Side-chain changes in a minibinder against a Clostridium ASCH/PUA domain-containing protein

The binder covered a largely hydrophobic face of the target's C-terminal helices, together with a loop between them and a neighboring patch of strands. Charged side chains bordered this surface. The target was an ASCH/PUA domain-containing protein from Clostridium, and the binder was a 75-residue miniprotein that met it with two helices. All structures and effects on binding described here were predicted computationally, not measured in a laboratory.

Target sequence: MKLHKLKILPKYYEKVLSKEKMFEIRKDDRNFKVGDIIRLCEHDGKEFTGRDSLYTVTYKLNGGEYGLEEGYCILSISPYEEINKNQIENIIWHIENNREFSGDTRVLNDVLKALKNIEKCLK

Starting binder sequence: NKESNLRLQAVLQRNKDYIKSMIDDLEDAIEYFLENYEEAKKKGDKELVKELEKTVSEARDKFLREFKAILKQAQ

In silico complex, binder last:
């Protein structure tokens, strides 16, 4: 899994934020792969505006078909859900500190809840 | 820190199927405990109570050991 930093014009950035433009057409000079992360950095043609956002590549169509030139690709993207390191550490702490099982099943139900929260972070 | 969180998410996604398998194993052990513990206690079956507690404790320790090993890849 690689991180790719890419420039995007403000008008297209807005369409990505609204979820209208959930794709990128790019020269495949970076060997994009499904599962890679795209950091779209808004750039007005002169400078970066300071806005950026993260997306996962969900599909890749290689060029050579449908009028797309060889060496280009179309990347399907979806919003990247960022996991907070502190959230994972809190979940682990909760599981570690459920050492007593004698009669308090609420402790084990809390562990089950923590496991489901980890699973949600995995999609 | 965006870089640290991205590395963490990368490690989690790379190991997604393994982590799901570990979660399933621990959930199964906990559910088995919850299904049997109260009856074992009511019957005074101290050996079964000890075995149920041991099984869940071992499953929890295995999960923590393996999941922490995965998280170390993000450091």
């Amino acid at each position: 899994m690689k991180l790719h930093k890419l420039k995007i014009l403000p008008k297209y950035y807005e369409k990505v934020l609204s979820k209208e433009k959930m794709f990128e057409i790019r020269k495949d000079d970076r060997n994009f792969k499904v599962g890679d992360i795209i950091r779209l950095c808004e750039h007005d043609g002169k400078e970066f505006t300071g806005r950026d956002s993260l997306y996962t590549v969900t599909y890749k169509l290689n060029g050579g078909e449908y009028g797309l030139e060889e060496g280009y690709c179309i990347l399907s993207i979806s919003p990247y859900e960022e996991i907070n390191k502190n959230q994972i550490e809190n979940i682990i702490w909760h599981i570690e500190n459920n050492r007593e099982f004698s009669g308090d099943t609420r402790v084990l139900n809390d562990v089950l809840k923590a496991l489901k929260n980890i699973e949600k972070c995995l999609k | 820190n965006k870089e640290s969180n991205l590395r963490l998410q990368a490690v989690l996604q790379r190991n997604k199927d393994y982590i799901k398998s570990m979660i399933d194993d621990l959930e199964d052990a906990i559910e088995y405990f919850l299904e049997n513990y109260e009856e074992a206690k009511k019957k005074g079956d101290k050996e079964l109570v000890k075995e149920l507690e041991k099984t869940v404790s071992e499953a929890r320790d295995k999960f923590l050991r393996e999941f922490k090993a995965i998280l170390k890849q993000a450091q």

Each design was made from the running best and compared with it. Changes always refer to binder residues.

Design 1. Q9->K in helix 1 and V56->L in helix 2 together scored level with the starting binder, which remained the running best. K9 kept the glutamine's contact with target Y80 but lost target I83. The larger L56 still met target F101 and also reached target L108, so contacts were redistributed without a net predicted benefit.

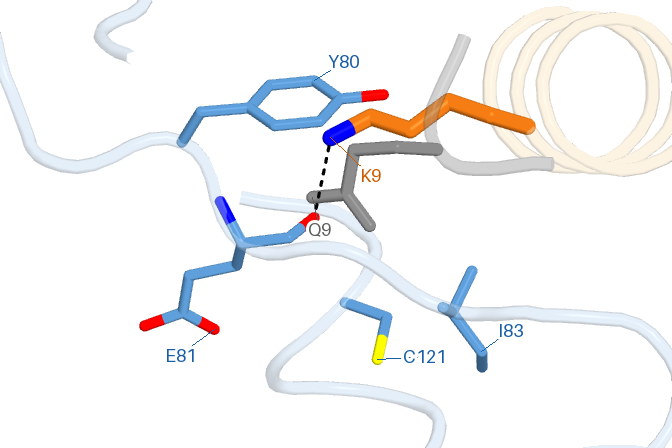
Q9->K near target Y80, E81, I83 and C121, with the old side chain in gray, the new one in orange and target residues in blue. The close-ups each come from a single predicted structure, whose polar contacts are dashed; only those that persist from model to model count as bonds in the text.

Design 2. K16->M in helix 1 with F63->Y in helix 2 ranked lower and was dropped. K16 had rested against target L122 and hydrogen-bonded to the backbone of target K123, while F63 had lain against target I95 and L115. The variant could not be placed reliably. Removing a charged amine or adding a hydroxyl to a hydrophobic patch could each have been responsible.

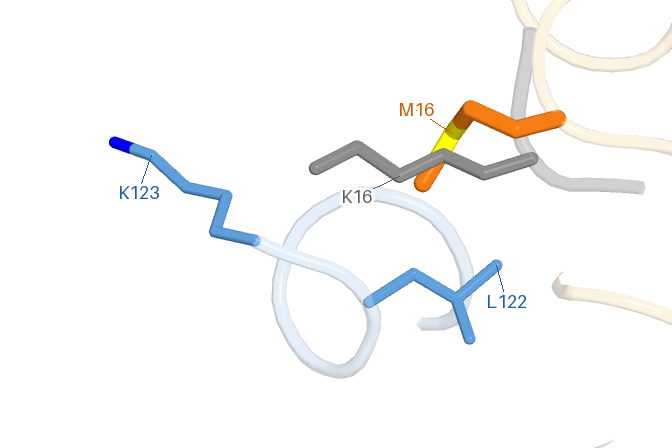
K16->M beside target L122 and K123.

Design 3. K2->R, at the start of helix 1, was predicted to be advantageous and became the running best. The lysine had formed a salt bridge with target D52. Arginine kept it, added another with target E82 and touched target L54. Its broad guanidinium group probably served the two carboxylates better, although the like charge of target R39 remained close.

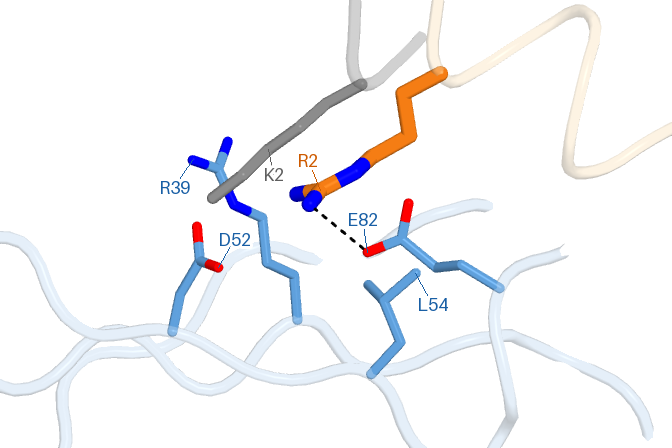
K2->R among target R39, D52, L54 and E82.

Design 4. E31->Y in helix 1 left predicted binding essentially unchanged and was not kept. Neither side chain made lasting contact with the target, which probably explains why exchanging an acid for an aromatic ring mattered so little.

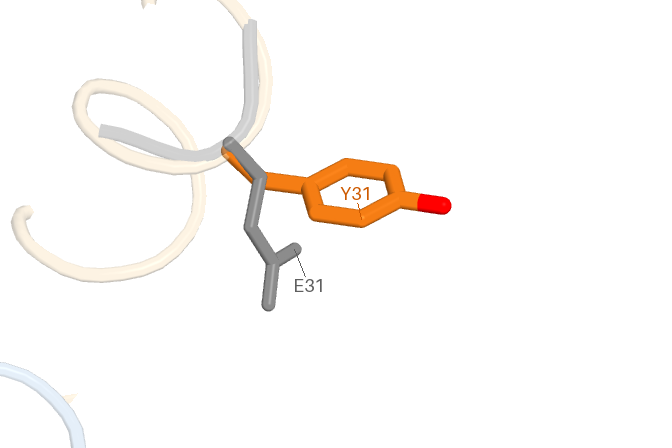
E31->Y, with the old binder laid onto the new pose and no target residue close enough to draw.

Design 5. L6->I and L26->Y, both in helix 1, were predicted to be tolerated but did not displace the running best. I6 retained the leucine's contact with target L3 and lost target Y80. Y26 added target V111 to the existing contact with target L115. A gain at one site may have offset a loss at the other.

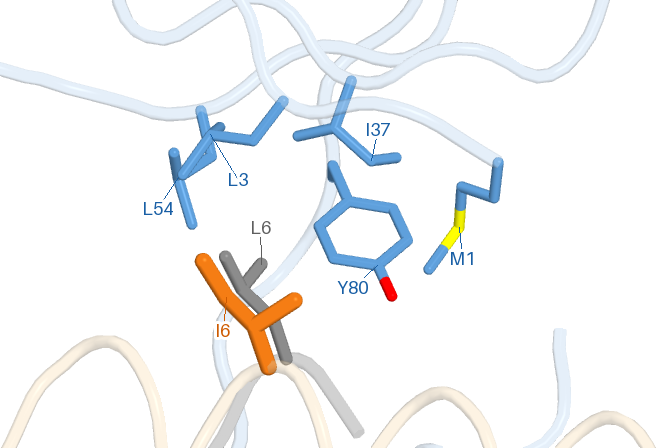
L6->I near target L3, I37, L54 and Y80.

Design 6. With R2->K and Y37->L, at opposite ends of helix 1, predicted binding was weaker, and both were discarded. Lysine kept the salt bridge to target D52 but gave up target E82 and L54, undoing the gains of design 3. L37 touched target S102 where tyrosine had touched G103. The reversal at position 2 was a plausible cause, although a cost from losing the tyrosine could not be excluded.

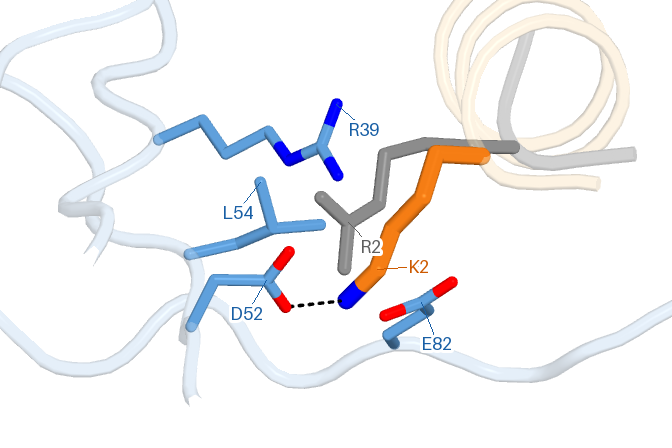
R2->K among target R39, D52, L54 and E82.

Design 7. E27->K in helix 1 with V49->A in helix 2 ranked alongside the running best, which stayed in place. E27 had paired with target K116 while lying near the like-charged target E119. K27 paired with E119 instead and still lay against target L112 and L115, suggesting that either charge could find a partner here. Position 49 had no persistent target contact before or after.

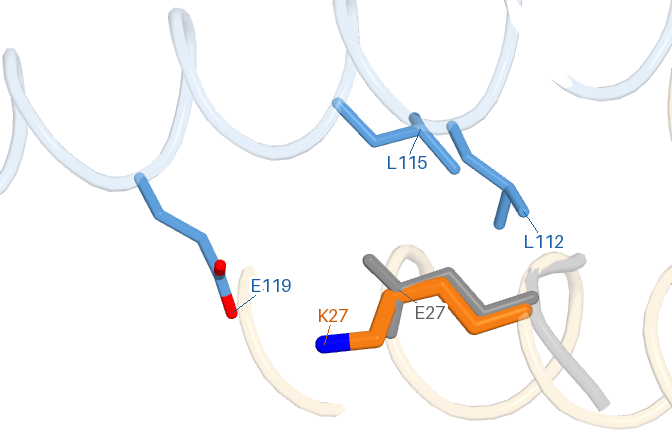
E27->K near target L112, L115 and E119, with the old binder laid onto the new pose.

Design 8. F33->W in helix 1 made the binder less likely to bind, by the model, and was set aside. Tryptophan kept the contact with target L108 and added target G103, but binder R60 lost its hydrogen bond to the backbone of target N98. The bulkier ring may have disturbed the fit against this loop. The lost bond alone was not an explanation, since design 5 had also lost it.

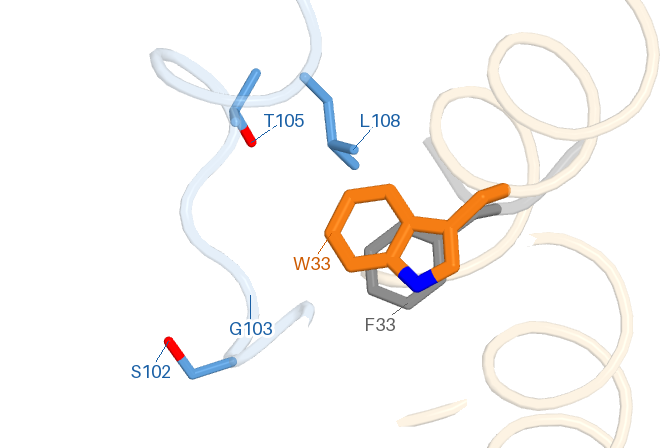
F33->W beside target S102, G103, T105 and L108.

Design 9. I23->R in helix 1 scored about the same as the running best and was not adopted. Isoleucine had contacted target L115, I118 and E119. Arginine kept L115, lost I118 and formed a salt bridge with E119, which was no longer close to binder D24 and E27. Better charge pairing appeared to be balanced by poorer hydrophobic contact, as binder F67 also lost target I118.

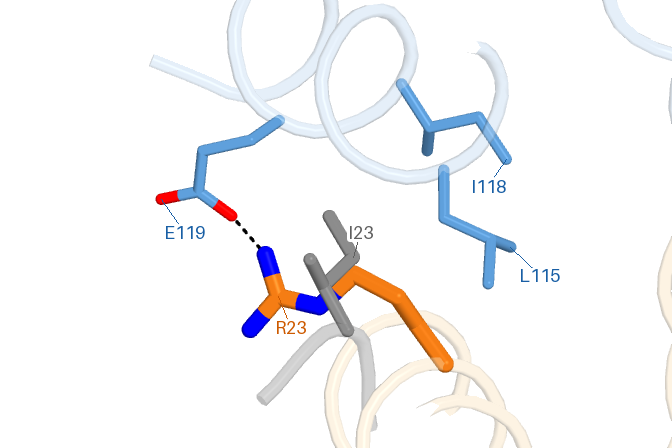
I23->R near target L115, I118 and E119.

Design 10. N5->Q with K16->M, both in helix 1, scored far below the running best and was abandoned. N5 had fitted against target I83 and N84 and hydrogen-bonded to the backbone of target K85, and K16 had touched target L122. No dependable binding arrangement emerged. The longer glutamine may have misplaced the amide. K16->M, shared with design 2, was also suspect, but neither change was tested alone.

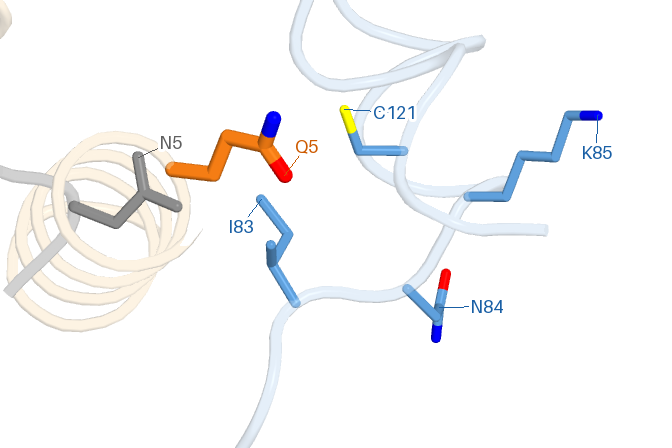
N5->Q near target I83, N84, K85 and C121.

Design 11. L71->Y, late in helix 2, was predicted to be tolerated, with no advantage, and leucine was retained. Tyrosine preserved the contacts with target I88 and I92, reached target K85 and hydrogen-bonded to target E89. A polar bond at the rim may have offered little over bonding to water.

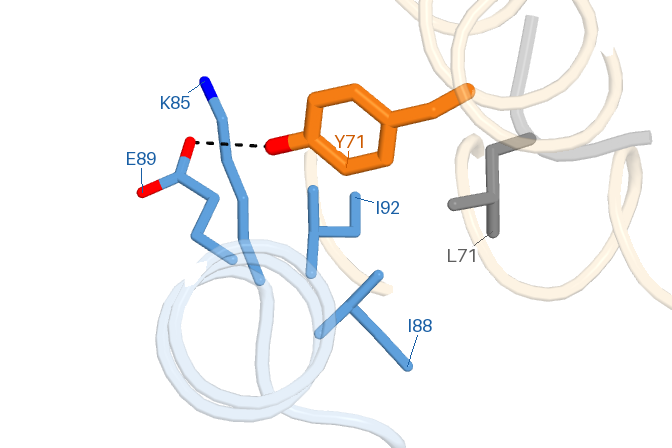
L71->Y beside target K85, I88, E89 and I92.

Design 12. Q9->K combined with I23->R in helix 1 ranked higher and became the running best. K9 kept the glutamine's contacts with target Y80, I83 and the E81 backbone, and added a hydrogen bond to the backbone of the target's last residue, K123. Binder Q13 also bonded there. R23 again traded target I118 for a salt bridge with E119. Because I23->R alone had been neutral, K9 appeared to contribute, but it had brought no gain alongside V56->L in design 1 and may have depended on its context.

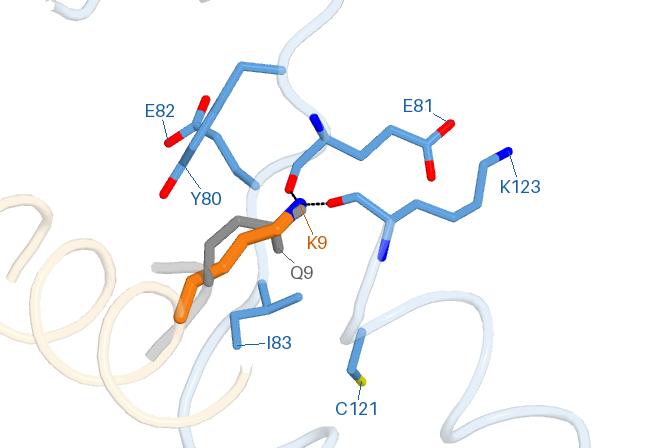
Q9->K near target Y80, E81, I83, C121 and K123.

Design 13. Predicted binding was far weaker with F33->L in helix 1 and F67->H in helix 2, and neither was carried forward. F33 had contacted target L108, and F67 had covered target I88 and I92. The variant's position on the target was uncertain. A polar imidazole probably suited the isoleucines poorly, and leucine offered less surface than phenylalanine, but the two effects were not separated.

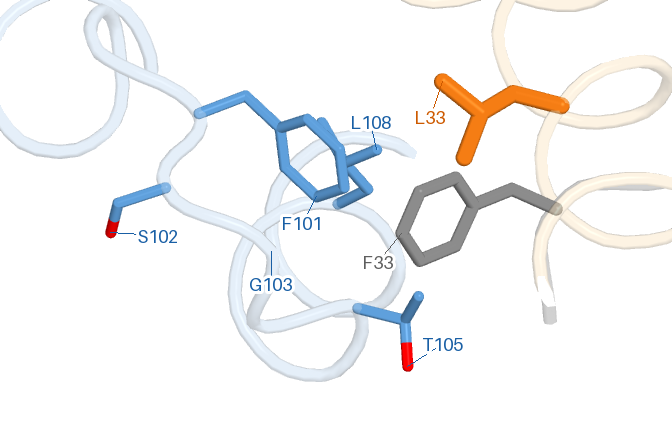
F33->L near target F101, G103, T105 and L108.

Design 14. L34->M in helix 1 scored on a par with the running best, which was kept. Methionine held the contact with target T105 but lost target L108. Farther away, the backbone bond from binder K9 moved from target K123 to C121, also without evident cost.

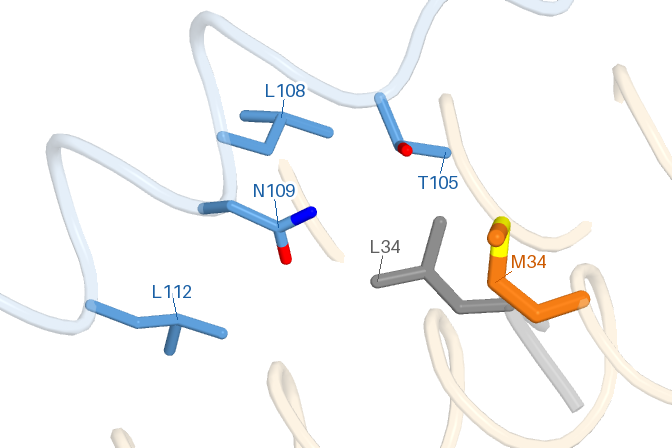
L34->M beside target T105, L108, N109 and L112.

Design 15. E3->H with L34->I, both in helix 1, was predicted to be damaging and was not retained. Position 3 had no stable target contact in either form, and I34 met target T105 and L108 just as leucine had, so local contacts did not explain the result. Elsewhere, binder R2 lost its salt bridge to target E82 and binder K9 its bond to the target E81 backbone, which may have contributed.

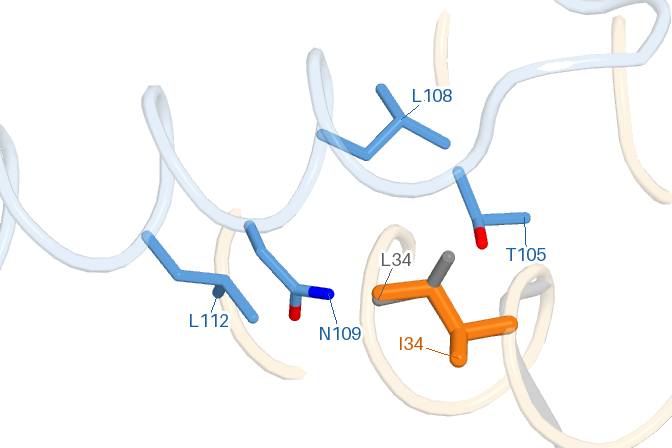
L34->I near target T105, L108, N109 and L112, with the old binder laid onto the new pose.

Design 16. L34->Q in helix 1 ranked neither higher nor lower, and the running best stood. Glutamine replaced the leucine's nonpolar contacts with target T105 and L108 with a hydrogen bond to T105. As with methionine, contact between this position and L108 appeared dispensable.

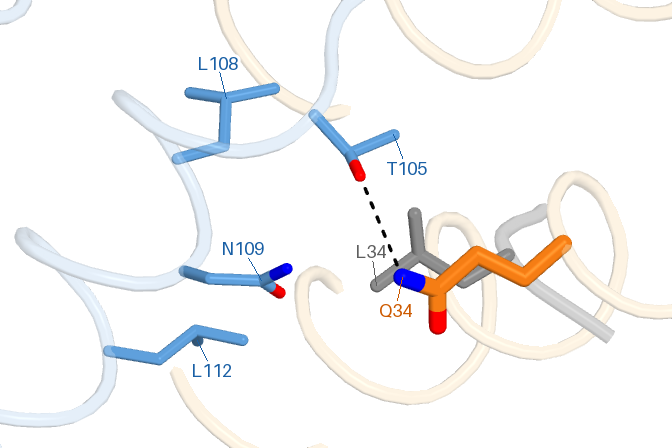
L34->Q beside target T105, L108, N109 and L112.

Design 17. L6->I together with L34->M in helix 1 scored above the running best and replaced it. L6 had touched only target Y80, whereas the branched I6 also reached target L3, I37 and L54. M34 again kept target T105 and lost L108. Nearby I6, binder R2 gained a hydrogen bond to the target D52 backbone and binder S4 one to target K85. Since L34->M alone had been neutral, better filling of the strand patch was the likelier cause, although I6 had not achieved this fit in design 5.

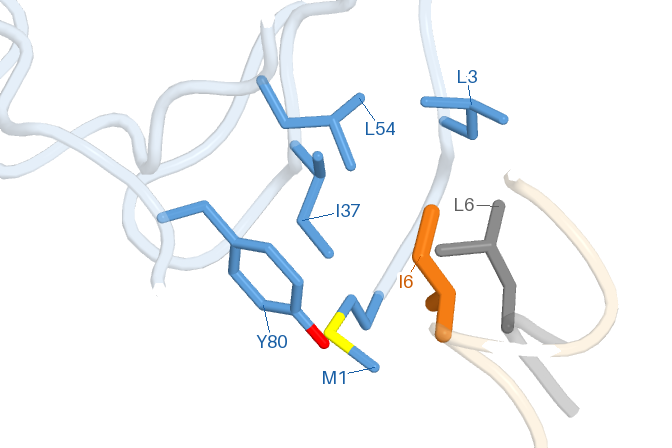
L6->I near target L3, I37, L54 and Y80.

Design 17 was the best overall. It carried K2->R, L6->I, Q9->K, I23->R and L34->M, ranked far higher than the starting binder and had a confidently predicted interface.

Final binder sequence: NRESNIRLKAVLQRNKDYIKSMRDDLEDAIEYFMENYEEAKKKGDKELVKELEKTVSEARDKFLREFKAILKQAQ

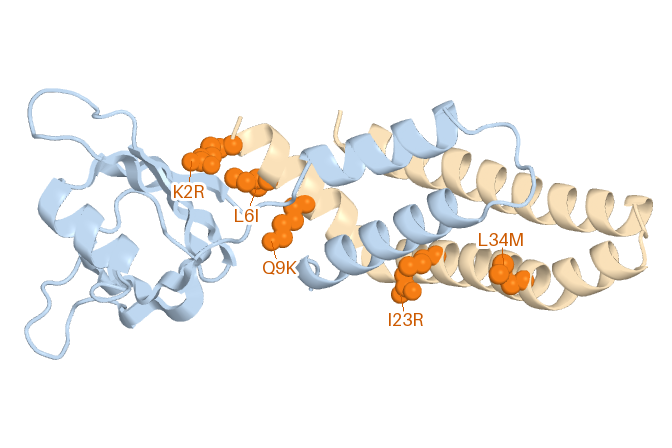
The final complex, with the target in pale blue, the binder in pale orange and side chains that differ from the start as orange spheres.

The predictions favored a hydrophobic center on the binder with matched charges around it. In the final model, binder F63, L64, F67 and L71 covered the target surface formed by I88, I91, I92, I95 and L115, while binder L26 and I30 met target L112. Binder F33, V56 and R60 engaged the target loop from N98 to G103, and binder K68 paired with target E96.

At the strand patch, the clearest preference was for arginine at binder position 2, bridging target D52 and E82. Isoleucine at 6, filling the space by target L3, I37, L54 and Y80, was favored in combination. So were lysine at 9, bonding to the target backbone, and arginine at 23, pairing with target E119. Binder positions 26, 27, 31, 34, 49, 56 and 71 each accepted a change in at least one design.

The predictions argued against tryptophan at binder position 33. They also favored keeping N5, K16, Y37, F63 and F67 and avoiding the E3->H and L34->I pair, although this evidence came only from paired changes. Added contacts at the rim did not by themselves make predicted binding stronger.